Fitting an antibody to a charged and greasy patch on a flavin reductase

A surface that mixes charges with exposed hydrocarbon sets a binder two tasks. Nonpolar side chains need covering, while polar groups need partners to replace the water they lose. This site on a flavin reductase from Micromonospora krabiensis poses both, with a glutamate-rich loop near a helical patch of methionine and leucines.

The target sequence, possibly one domain of the protein, is: MVGPVPHTAQRPIWLCRECQEPWPCEPARLELQMQFRNGKASLAAYMAGYLTDAIGDMIKLLPDPNPAPDSQALFDRFIAWTNPSLHPDGGDR

The starting binder is an antibody Fv: VH: EVQLQQSGPELEKPGASVKISCMASGYTSTFSFANWVKQSNGKSLEWIGNIFFILGEERYNQKFKDKATLTVDKSSSTAYMQLKSLTSEDSAVYYCARWIVSLFSPNSTEYWGQGTSVTVSS VL: DIVMTQSPATLSVTPGDRVSLSCRASQSIGKMVHWYQQKSHESPRLLIKYGSGPGIPSRFSGSGSGSDFTLSINSVEPEDVGVYYCQNTYSKPSTFGSGTKLEIK

A model of the two together, with the target as the first chain:
């Protein structure tokens, strides 16, 4: 078996191409944190771009009536993890 | 409540084909996968593949790519798996597991069908 | 393919015991593991997502990261008899361990 494959988003569904979990999945988050290890603000901005794209894609995918987007859930999924809390639970694994 | 109903037991001869269905009732979403899993004689579970309802996009375990074909009917919320060229090694219980993905949350919900027994006579 | 190795194969316990079931992945998979319970003549039921946190019911819990994972039952009930499987969710094919059979003495 060759080394681990990239965990990248499949548009427009925004699931991981490799594991099929909601992107960014844990492996994708870890890889992104490594790539941006010296610039967490840059990572947050980078992910905000993806959040914008994801909202646009997901609105087009869903037929009416569509549940209103949960902005807190989307922030938690795309943004919140980019600047981990100092709290021990936030730093756990 | 979401419930998955699989088609009934199959008894087949070697070389035949069988098509198993898995229908969801209750609240359902096309933003979901139908996963198919084989369990032989109470042994470890083997992932066969899955299909994403909204896109109809399939993915297969390489071991099963020439054995199984996955399809969906979005209007009836039903997933199908066809097994071809049956041999006695295909005798097993086959499960569908429907993974419903929340579009706006990291949470997802997984439901399992009751299983479909396939017996291939020798 | 990622191999999931479970141990022990069978675990015989007395109600009230605290037990731990082991699952090891052949490579690091982070927290990308699920745990299932399968009772006799039933389909598998998801207990733990992403390797950690409380299960349902709460006497079940998962821990571990990387390649070593543990399912814990803090007080075994007679209804917990069955086979427990871990599943790799890091990559496809999504592989399962061979299971640990939990039985009551």
């Amino acid at each position: 078996m060759v080394g681990p494959v990239p965990h990248t988003a499949q548009r427009p569904i925004w699931l991981c191409r490799e594991c099929q979990e909601p992107w960014p999945c844990e492996p994708a988050r870890l890889e992104l944190q490594m790539q941006f290890r010296n610039g967490k603000a840059s990572l947050a901005a980078y992910m905000a771009g993806y959040l914008t794209d994801a909202i646009g894609d997901m609105i087009k995918l869903l037929p009416d009536p569509n549940p209103a987007p949960d902005s807190q859930a989307l922030f938690d999924r795309f943004i919140a993890w980019t600047n981990p809390s100092l709290h021990p639970d936030g730093g756990d694994r | 409540e979401v419930q998955l109903q699989q088609s009934g037991p199959e008894l087949e001869k070697p070389g035949a084909s069988v098509k198993i269905s898995c229908m969801a009732s209750g609240y359902t979403s096309t933003f979901s996968f139908a996963n198919w899993v084989k369990q032989s004689n109470g042994k470890s579970l083997e992932w066969i593949g899955n299909i994403f309802f909204i896109l109809g996009e399939e993915r297969y375990n390489q071991k099963f790519k020439d054995k199984a074909t996955l399809t969906v009917d979005k209007s009836s919320s039903t997933a199908y798996m066809q097994l071809k060229s049956l041999t006695s090694e295909d005798s097993a219980v086959y499960y569908c597991a429907r993974w419903i993905v929340s579009l706006f949350s990291p949470n997802s919900t997984e439901y399992w069908g009751q299983g479909t027994s396939v017996t291939v006579s020798s | 393919d990622i191999v999931m190795t479970q141990s022990p194969a069978t675990l015989s316990v007395t109600p009230g015991d605290r037990v731990s079931l082991s699952c090891r992945a052949s490579q690091s998979i982070g927290k990308m593991v699920h745990w299932y319970q399968q009772k006799s003549h039933e389909s598998p039921r998801l207990l733990i997502k992403y390797g950690s946190g409380p299960g349902i019911p709460s006497r079940f819990s998962g821990s571990g990261s990387g390649s070593d994972f543990t399912l814990s039952i803090n007080s075994v009930e007679p209804e917990d008899v069955g086979v427990y499987y871990c599943q790799n969710t890091y990559s496809k094919p999504s592989t399962f361990g061979s299971g640990t059979k939990l039985e009551i003495k």

All structures and effects on binding described here come from computation, and none has been measured in a lab. Numbering runs sequentially along each chain rather than following an antibody scheme. Binder residues are marked VH or VL, and unmarked residues belong to the target.

In the starting model, VH CDR-H1 and CDR-H2 cover Ile13 and Leu15, the tip of CDR-H3 reaches Met58, Leu62 and Leu74, and VL meets Glu18, Glu21, Glu26 and Pro27. Each step mutates the best design so far, called the parent, and is judged against it.

What happens when VH L103Y and S105G are combined with VL Y50F and S91G? Predicted binding is far weaker, and the parent stays. In the parent, VH Leu103 rests on Leu62, VH Ser105 grazes Ala73, VL Tyr50 hydrogen-bonds to Glu21 and VL Ser91 lies against Glu18. The mutant has no reliable pose to inspect. Losing the tyrosine hydroxyl or loosening two loops with glycine could hurt, but the four effects can't be separated.

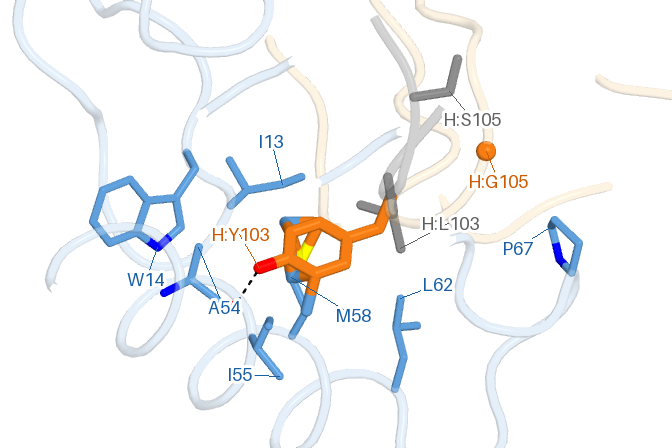
VH L103Y and S105G near target residues including Met58 and Leu62, with old side chains gray, new ones orange and the target's residues blue. Dashes in these pictures mark polar contacts in a single prediction; a bond that most other predictions lack is treated as absent in the text.

How does VH F33L do alone? Predicted binding is essentially unchanged, so it is not kept. The CDR-H1 phenylalanine covers Leu15 and Gln20, whereas leucine only brushes Gln20. VH Arg59 trades its hydrogen bond to the Arg17 backbone for one to Gln20, and VH Leu103 leaves Leu62. The aromatic ring appears dispensable, perhaps because its neighbors adjust.

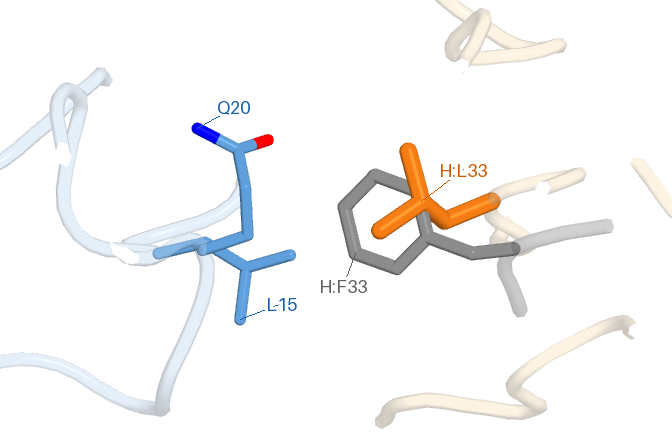
VH F33L beside Leu15 and Gln20.

What about VH I54L together with VL M32N, Y50R and Y90W? The set is dropped, with much weaker predicted binding. The original residues touch Leu61 (VH Ile54), Cys19 and Pro27 (VL Met32), Glu21 (VL Tyr50), and His7 and Pro27 (VL Tyr90). The new complex can't be placed with confidence. Arginine might seem a natural partner for Glu21, but any benefit is hidden in this combination.

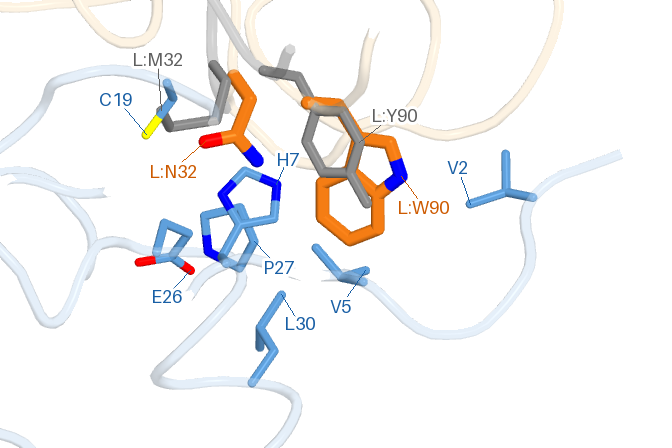
VL Y90W and M32N among target residues including His7, Cys19 and Pro27.

What does pairing VH R59H with VL M32K do? Predicted binding becomes far weaker, and the parent is retained. No dependable pose emerges here either. Histidine may be too short to reach the Arg17 backbone as VH Arg59 does, and lysine puts a charge where VL Met32 covers Cys19 and Pro27. Either could be responsible.

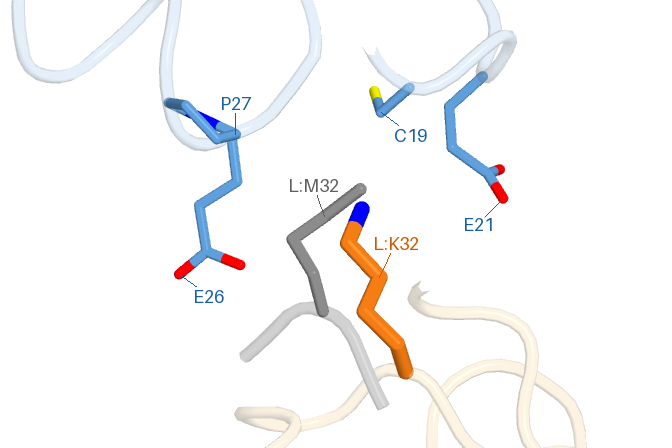
VL M32K with Cys19, Glu21, Glu26 and Pro27.

What comes of VH W99K, at the base of CDR-H3? Predicted binding is stronger, and this design becomes the parent. Tryptophan lies across Gln20, Glu21 and Pro22, while lysine forms a salt bridge with Glu21. Farther along the loop, VH Pro106 now meets Arg77. The likely lesson is that this carboxylate is better served by an opposite charge than by a large ring.

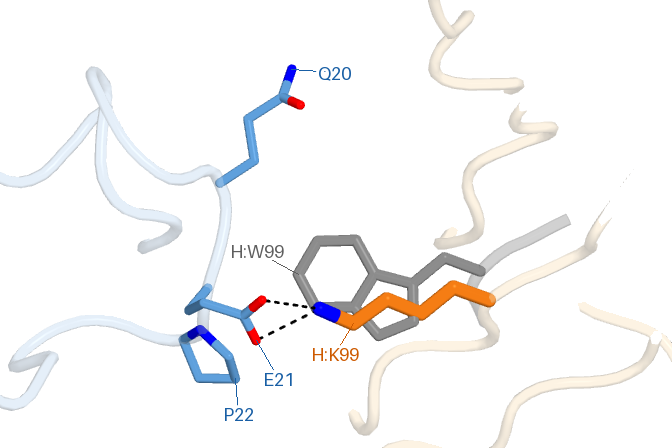
VH W99K next to Gln20, Glu21 and Pro22.

Does VH L103M, at the tip of that loop, make a difference? Predicted binding holds about level, and leucine stays. Leucine sits on Met58 and Leu62. Methionine keeps Met58, exchanges Leu62 for Trp14 and makes a backbone hydrogen bond to Arg77. This looks like an even trade between similarly sized nonpolar side chains.

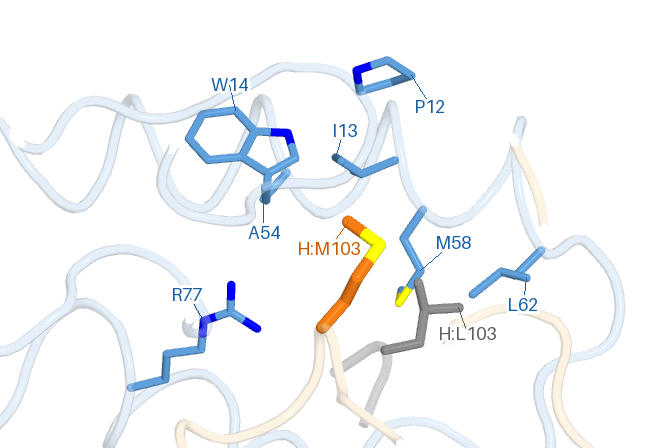
VH L103M with nearby target residues including Trp14, Met58, Leu62 and Arg77.

How do VH E57Q and P106T fare together? They give stronger predicted binding, and both enter the parent. In CDR-H2, glutamine preserves the hydrogen bond to Gln10 while removing a negative charge, which may suit an acidic site. In CDR-H3, threonine keeps proline's contact with Arg77 and adds Pro22. VH Phe104 also gains contact with Asp70 and a backbone hydrogen bond to Arg77, so the loop may settle better without proline. This step alone can't divide the credit.

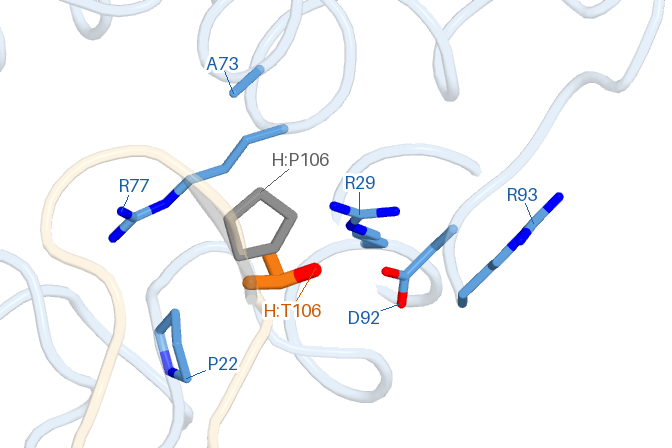
VH P106T with surrounding target residues including Pro22 and Arg77.

What if CDR-H3 takes VH V101T and L103S? Predicted binding is much weaker, and neither is kept. The pose shifts, with VH Thr101 touching Leu15 where valine touched Pro22. VH Ser103 retains Met58 but loses Leu62 and the backbone bond to Arg77. VH Lys99 finds new contacts at Cys19 and Gln20, but VH Leu55 leaves Ile13 and VH Arg59 releases the Glu18 backbone. Both mutations put hydroxyls against nonpolar surface, a plausible reason for the loss.

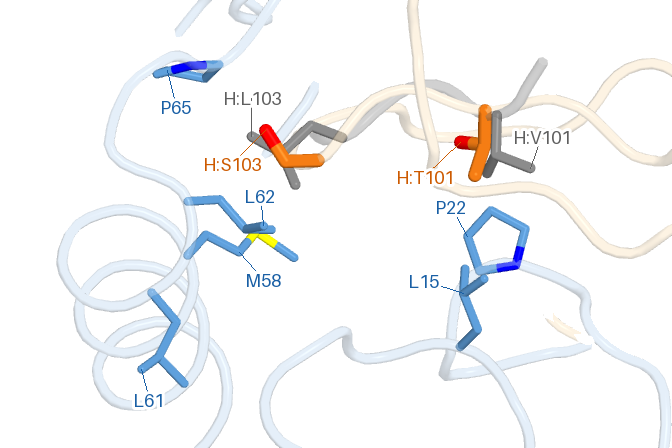
VH L103S and V101T near target residues including Leu15, Pro22, Met58 and Leu62.

What is the effect of VH F104L? It weakens predicted binding, so phenylalanine remains. The ring spans Met58, Pro69, Asp70 and Leu74, with its backbone bonded to Arg77. Leucine holds only Asp70 and Leu74. Since nothing else is mutated, the inference is fairly direct: a smaller side chain underfills this pocket, even though it is just as greasy.

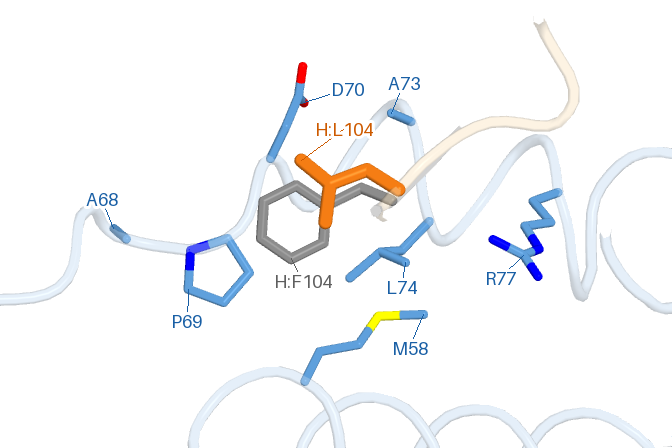
VH F104L amid target residues including Met58, Pro69, Asp70, Leu74 and Arg77.

And VH F104Y along with T106P? Predicted binding comes out weaker, and the parent stands. Tyrosine keeps Met58, Pro69 and Leu74 and hydrogen-bonds to the Pro67 backbone, but gives up Asp70 and the bond to Arg77. The restored proline touches Pro22 without Arg77, and VH Leu103 slips off Met58. The new hydrogen bond apparently fails to repay these losses, which could stem from either mutation.

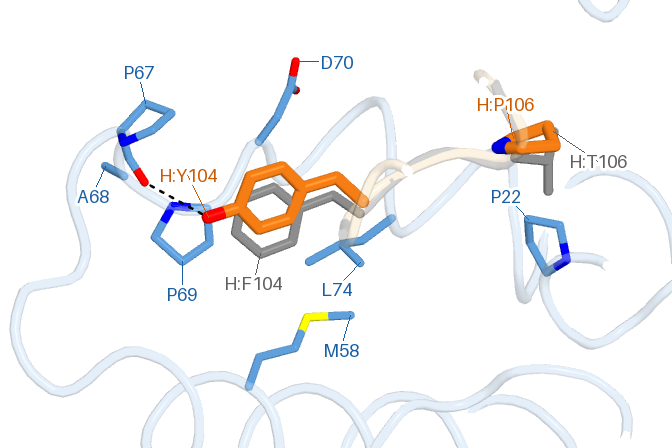
VH F104Y and T106P with target residues including Pro22, Met58, Pro67 and Leu74.

Over on the light chain, what do VL G30Y and Y90F bring? There is little change in predicted binding, and they are left behind. Glycine in CDR-L1 hardly reaches the target, while tyrosine lies on Glu26, Pro27 and Leu30. In CDR-L3, phenylalanine keeps His7 and Pro27 but loses tyrosine's hydrogen bonds to Gly3, Val5 and His7. A gain and a loss may cancel, or neither may matter much.

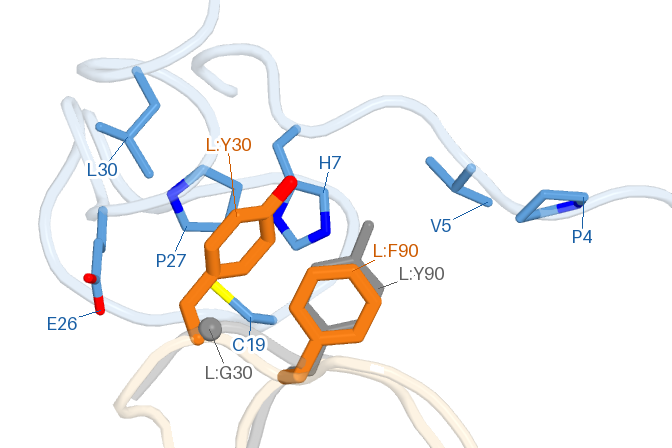
VL Y90F and G30Y near target residues including Val5, His7, Glu26, Pro27 and Leu30.

Does VH V101L move the result? Predicted binding stays much the same, and valine is retained. The longer leucine keeps Pro22 and also reaches Leu15. There seems to be room for it, but the added contact brings no evident reward.

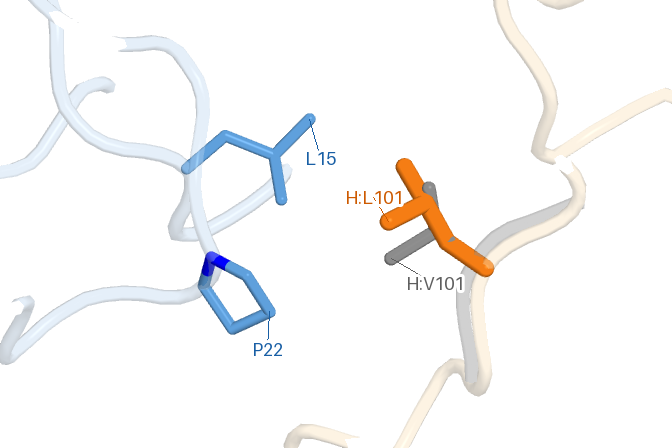
VH V101L with Leu15 and Pro22.

What results from VH I54L, L103M and T109R plus VL T89I? Predicted binding gets stronger, and all four pass into the parent. VH Met103 adds Leu61 to the contacts with Met58 and Leu62, keeping the backbone bond to Arg77. VH Leu54 skims Ile13 as well as Leu61, and VL Ile89 skims Glu21 as well as Cys19. Neither threonine nor arginine at VH position 109 touches the target consistently. Methionine made no difference alone in an earlier parent, so the contacts don't clearly explain this gain.

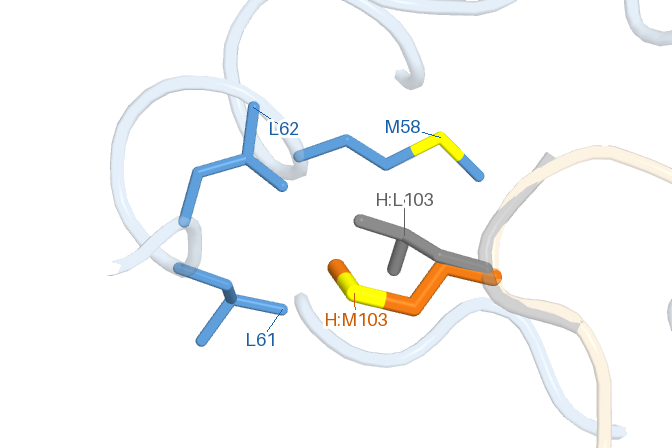
VH L103M against Met58, Leu61 and Leu62.

How does VH F31Y compare? Predicted binding is about equal to the parent's, so it is not adopted. Tyrosine keeps the CDR-H1 contact with Ile13, adds Leu15 and hydrogen-bonds to the Ile13 backbone. That bond may merely replace one the backbone made with water.

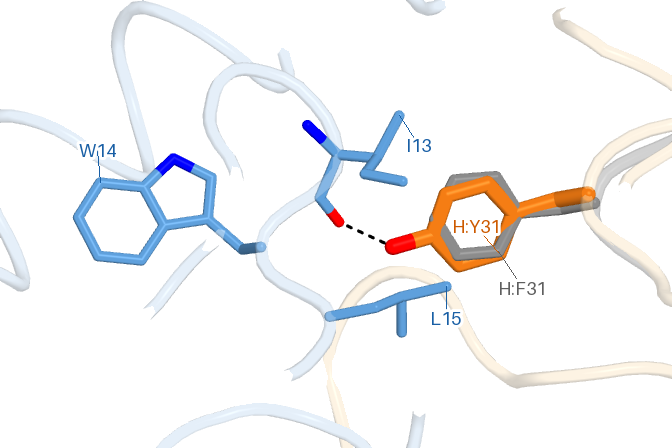
VH F31Y alongside Ile13, Trp14 and Leu15.

What does VL Y90S do? It leaves predicted binding roughly where it was, and tyrosine stays. The ring rests on His7 and Pro27, with a backbone hydrogen bond to His7, whereas serine only grazes these residues, Glu18 and Cys19. Despite its contacts, the tyrosine seems to contribute little in this parent.

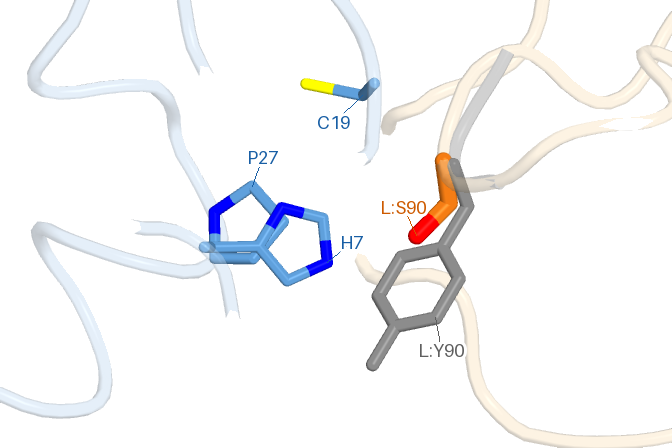
VL Y90S with His7, Cys19 and Pro27.

What happens with VH M103L and VL K31R? Predicted binding is effectively the same, and the parent is unchanged. Leucine gives up Leu61 but holds Met58, Leu62 and the bond to Arg77, to which the VH Ser105 backbone now also bonds. VL Arg31 keeps lysine's backbone hydrogen bond to Glu26 and leans on that residue too. Again, leucine and methionine look interchangeable.

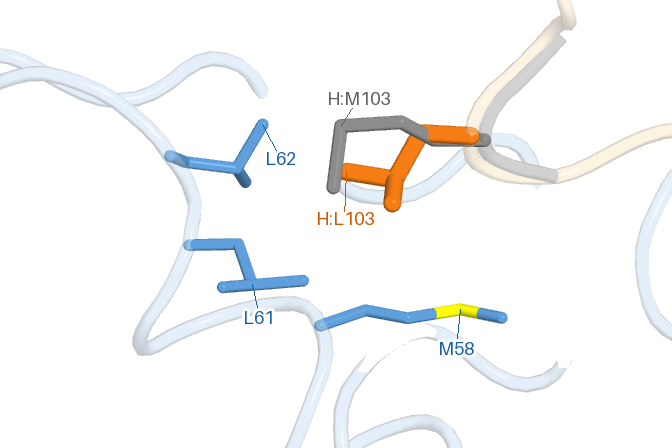
VH M103L facing Met58, Leu61 and Leu62.

Where do VH R59S and T106Y lead? Predicted binding is neither clearly stronger nor weaker, and the pair is set aside. Serine bonds to Gln20 but forfeits arginine's salt bridge with Glu18 and its bonds to the Arg17 and Glu18 backbone. Tyrosine keeps Pro22 and Arg77, adds Pro24, and hydrogen-bonds to Arg29 and the backbone of Pro24 and Arg77. VL Lys92 picks up the Arg17 backbone. These gains may offset the lost arginine, though neither mutation is tested alone.

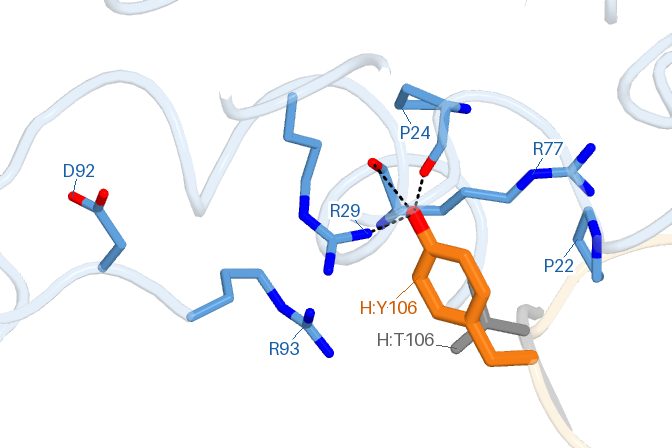
VH T106Y among target residues including Pro22, Pro24, Arg29 and Arg77.

The best design overall carries VH I54L, E57Q, W99K, L103M, P106T and T109R with VL T89I. Its modelled interface is confident, and its predicted binding is far stronger than that of the start.

Its sequence is: VH: EVQLQQSGPELEKPGASVKISCMASGYTSTFSFANWVKQSNGKSLEWIGNIFFLLGQERYNQKFKDKATLTVDKSSSTAYMQLKSLTSEDSAVYYCARKIVSMFSTNSREYWGQGTSVTVSS VL: DIVMTQSPATLSVTPGDRVSLSCRASQSIGKMVHWYQQKSHESPRLLIKYGSGPGIPSRFSGSGSGSDFTLSINSVEPEDVGVYYCQNIYSKPSTFGSGTKLEIK

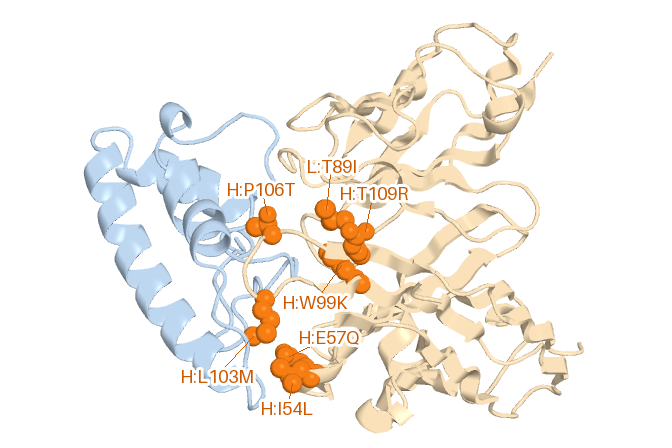
The whole final complex, with the target pale blue, the binder pale orange and side chains that differ from the start as orange spheres.

For this target, the predictions favor charge pairing at the acidic loop and well-fitted nonpolar side chains on the helical patch. The clearest preferences are lysine at VH 99, opposite Glu21, and phenylalanine at VH 104, between Met58, Pro69 and Leu74. VH 103 takes leucine or methionine over Met58 and Leu62, with the loop's backbone bonded to Arg77. Glutamine at VH 57 and threonine at VH 106 are favored as a pair.

Around that core, VH Phe31, Phe33, Phe52 and Leu55 cover the Ile13 and Leu15 region, and VH Arg59 pairs with Glu18. Extra contacts at VH 31 or 101 earn little, and VH 33 and VL 90 tolerate smaller residues. VL Met32 on Cys19 and Pro27 and VL Tyr50 on Glu21 are prudent to keep, since every design changing them has much weaker predicted binding, though always with other mutations present. The predictions argue against shrinking VH Phe104 or making VH 101 and 103 polar together.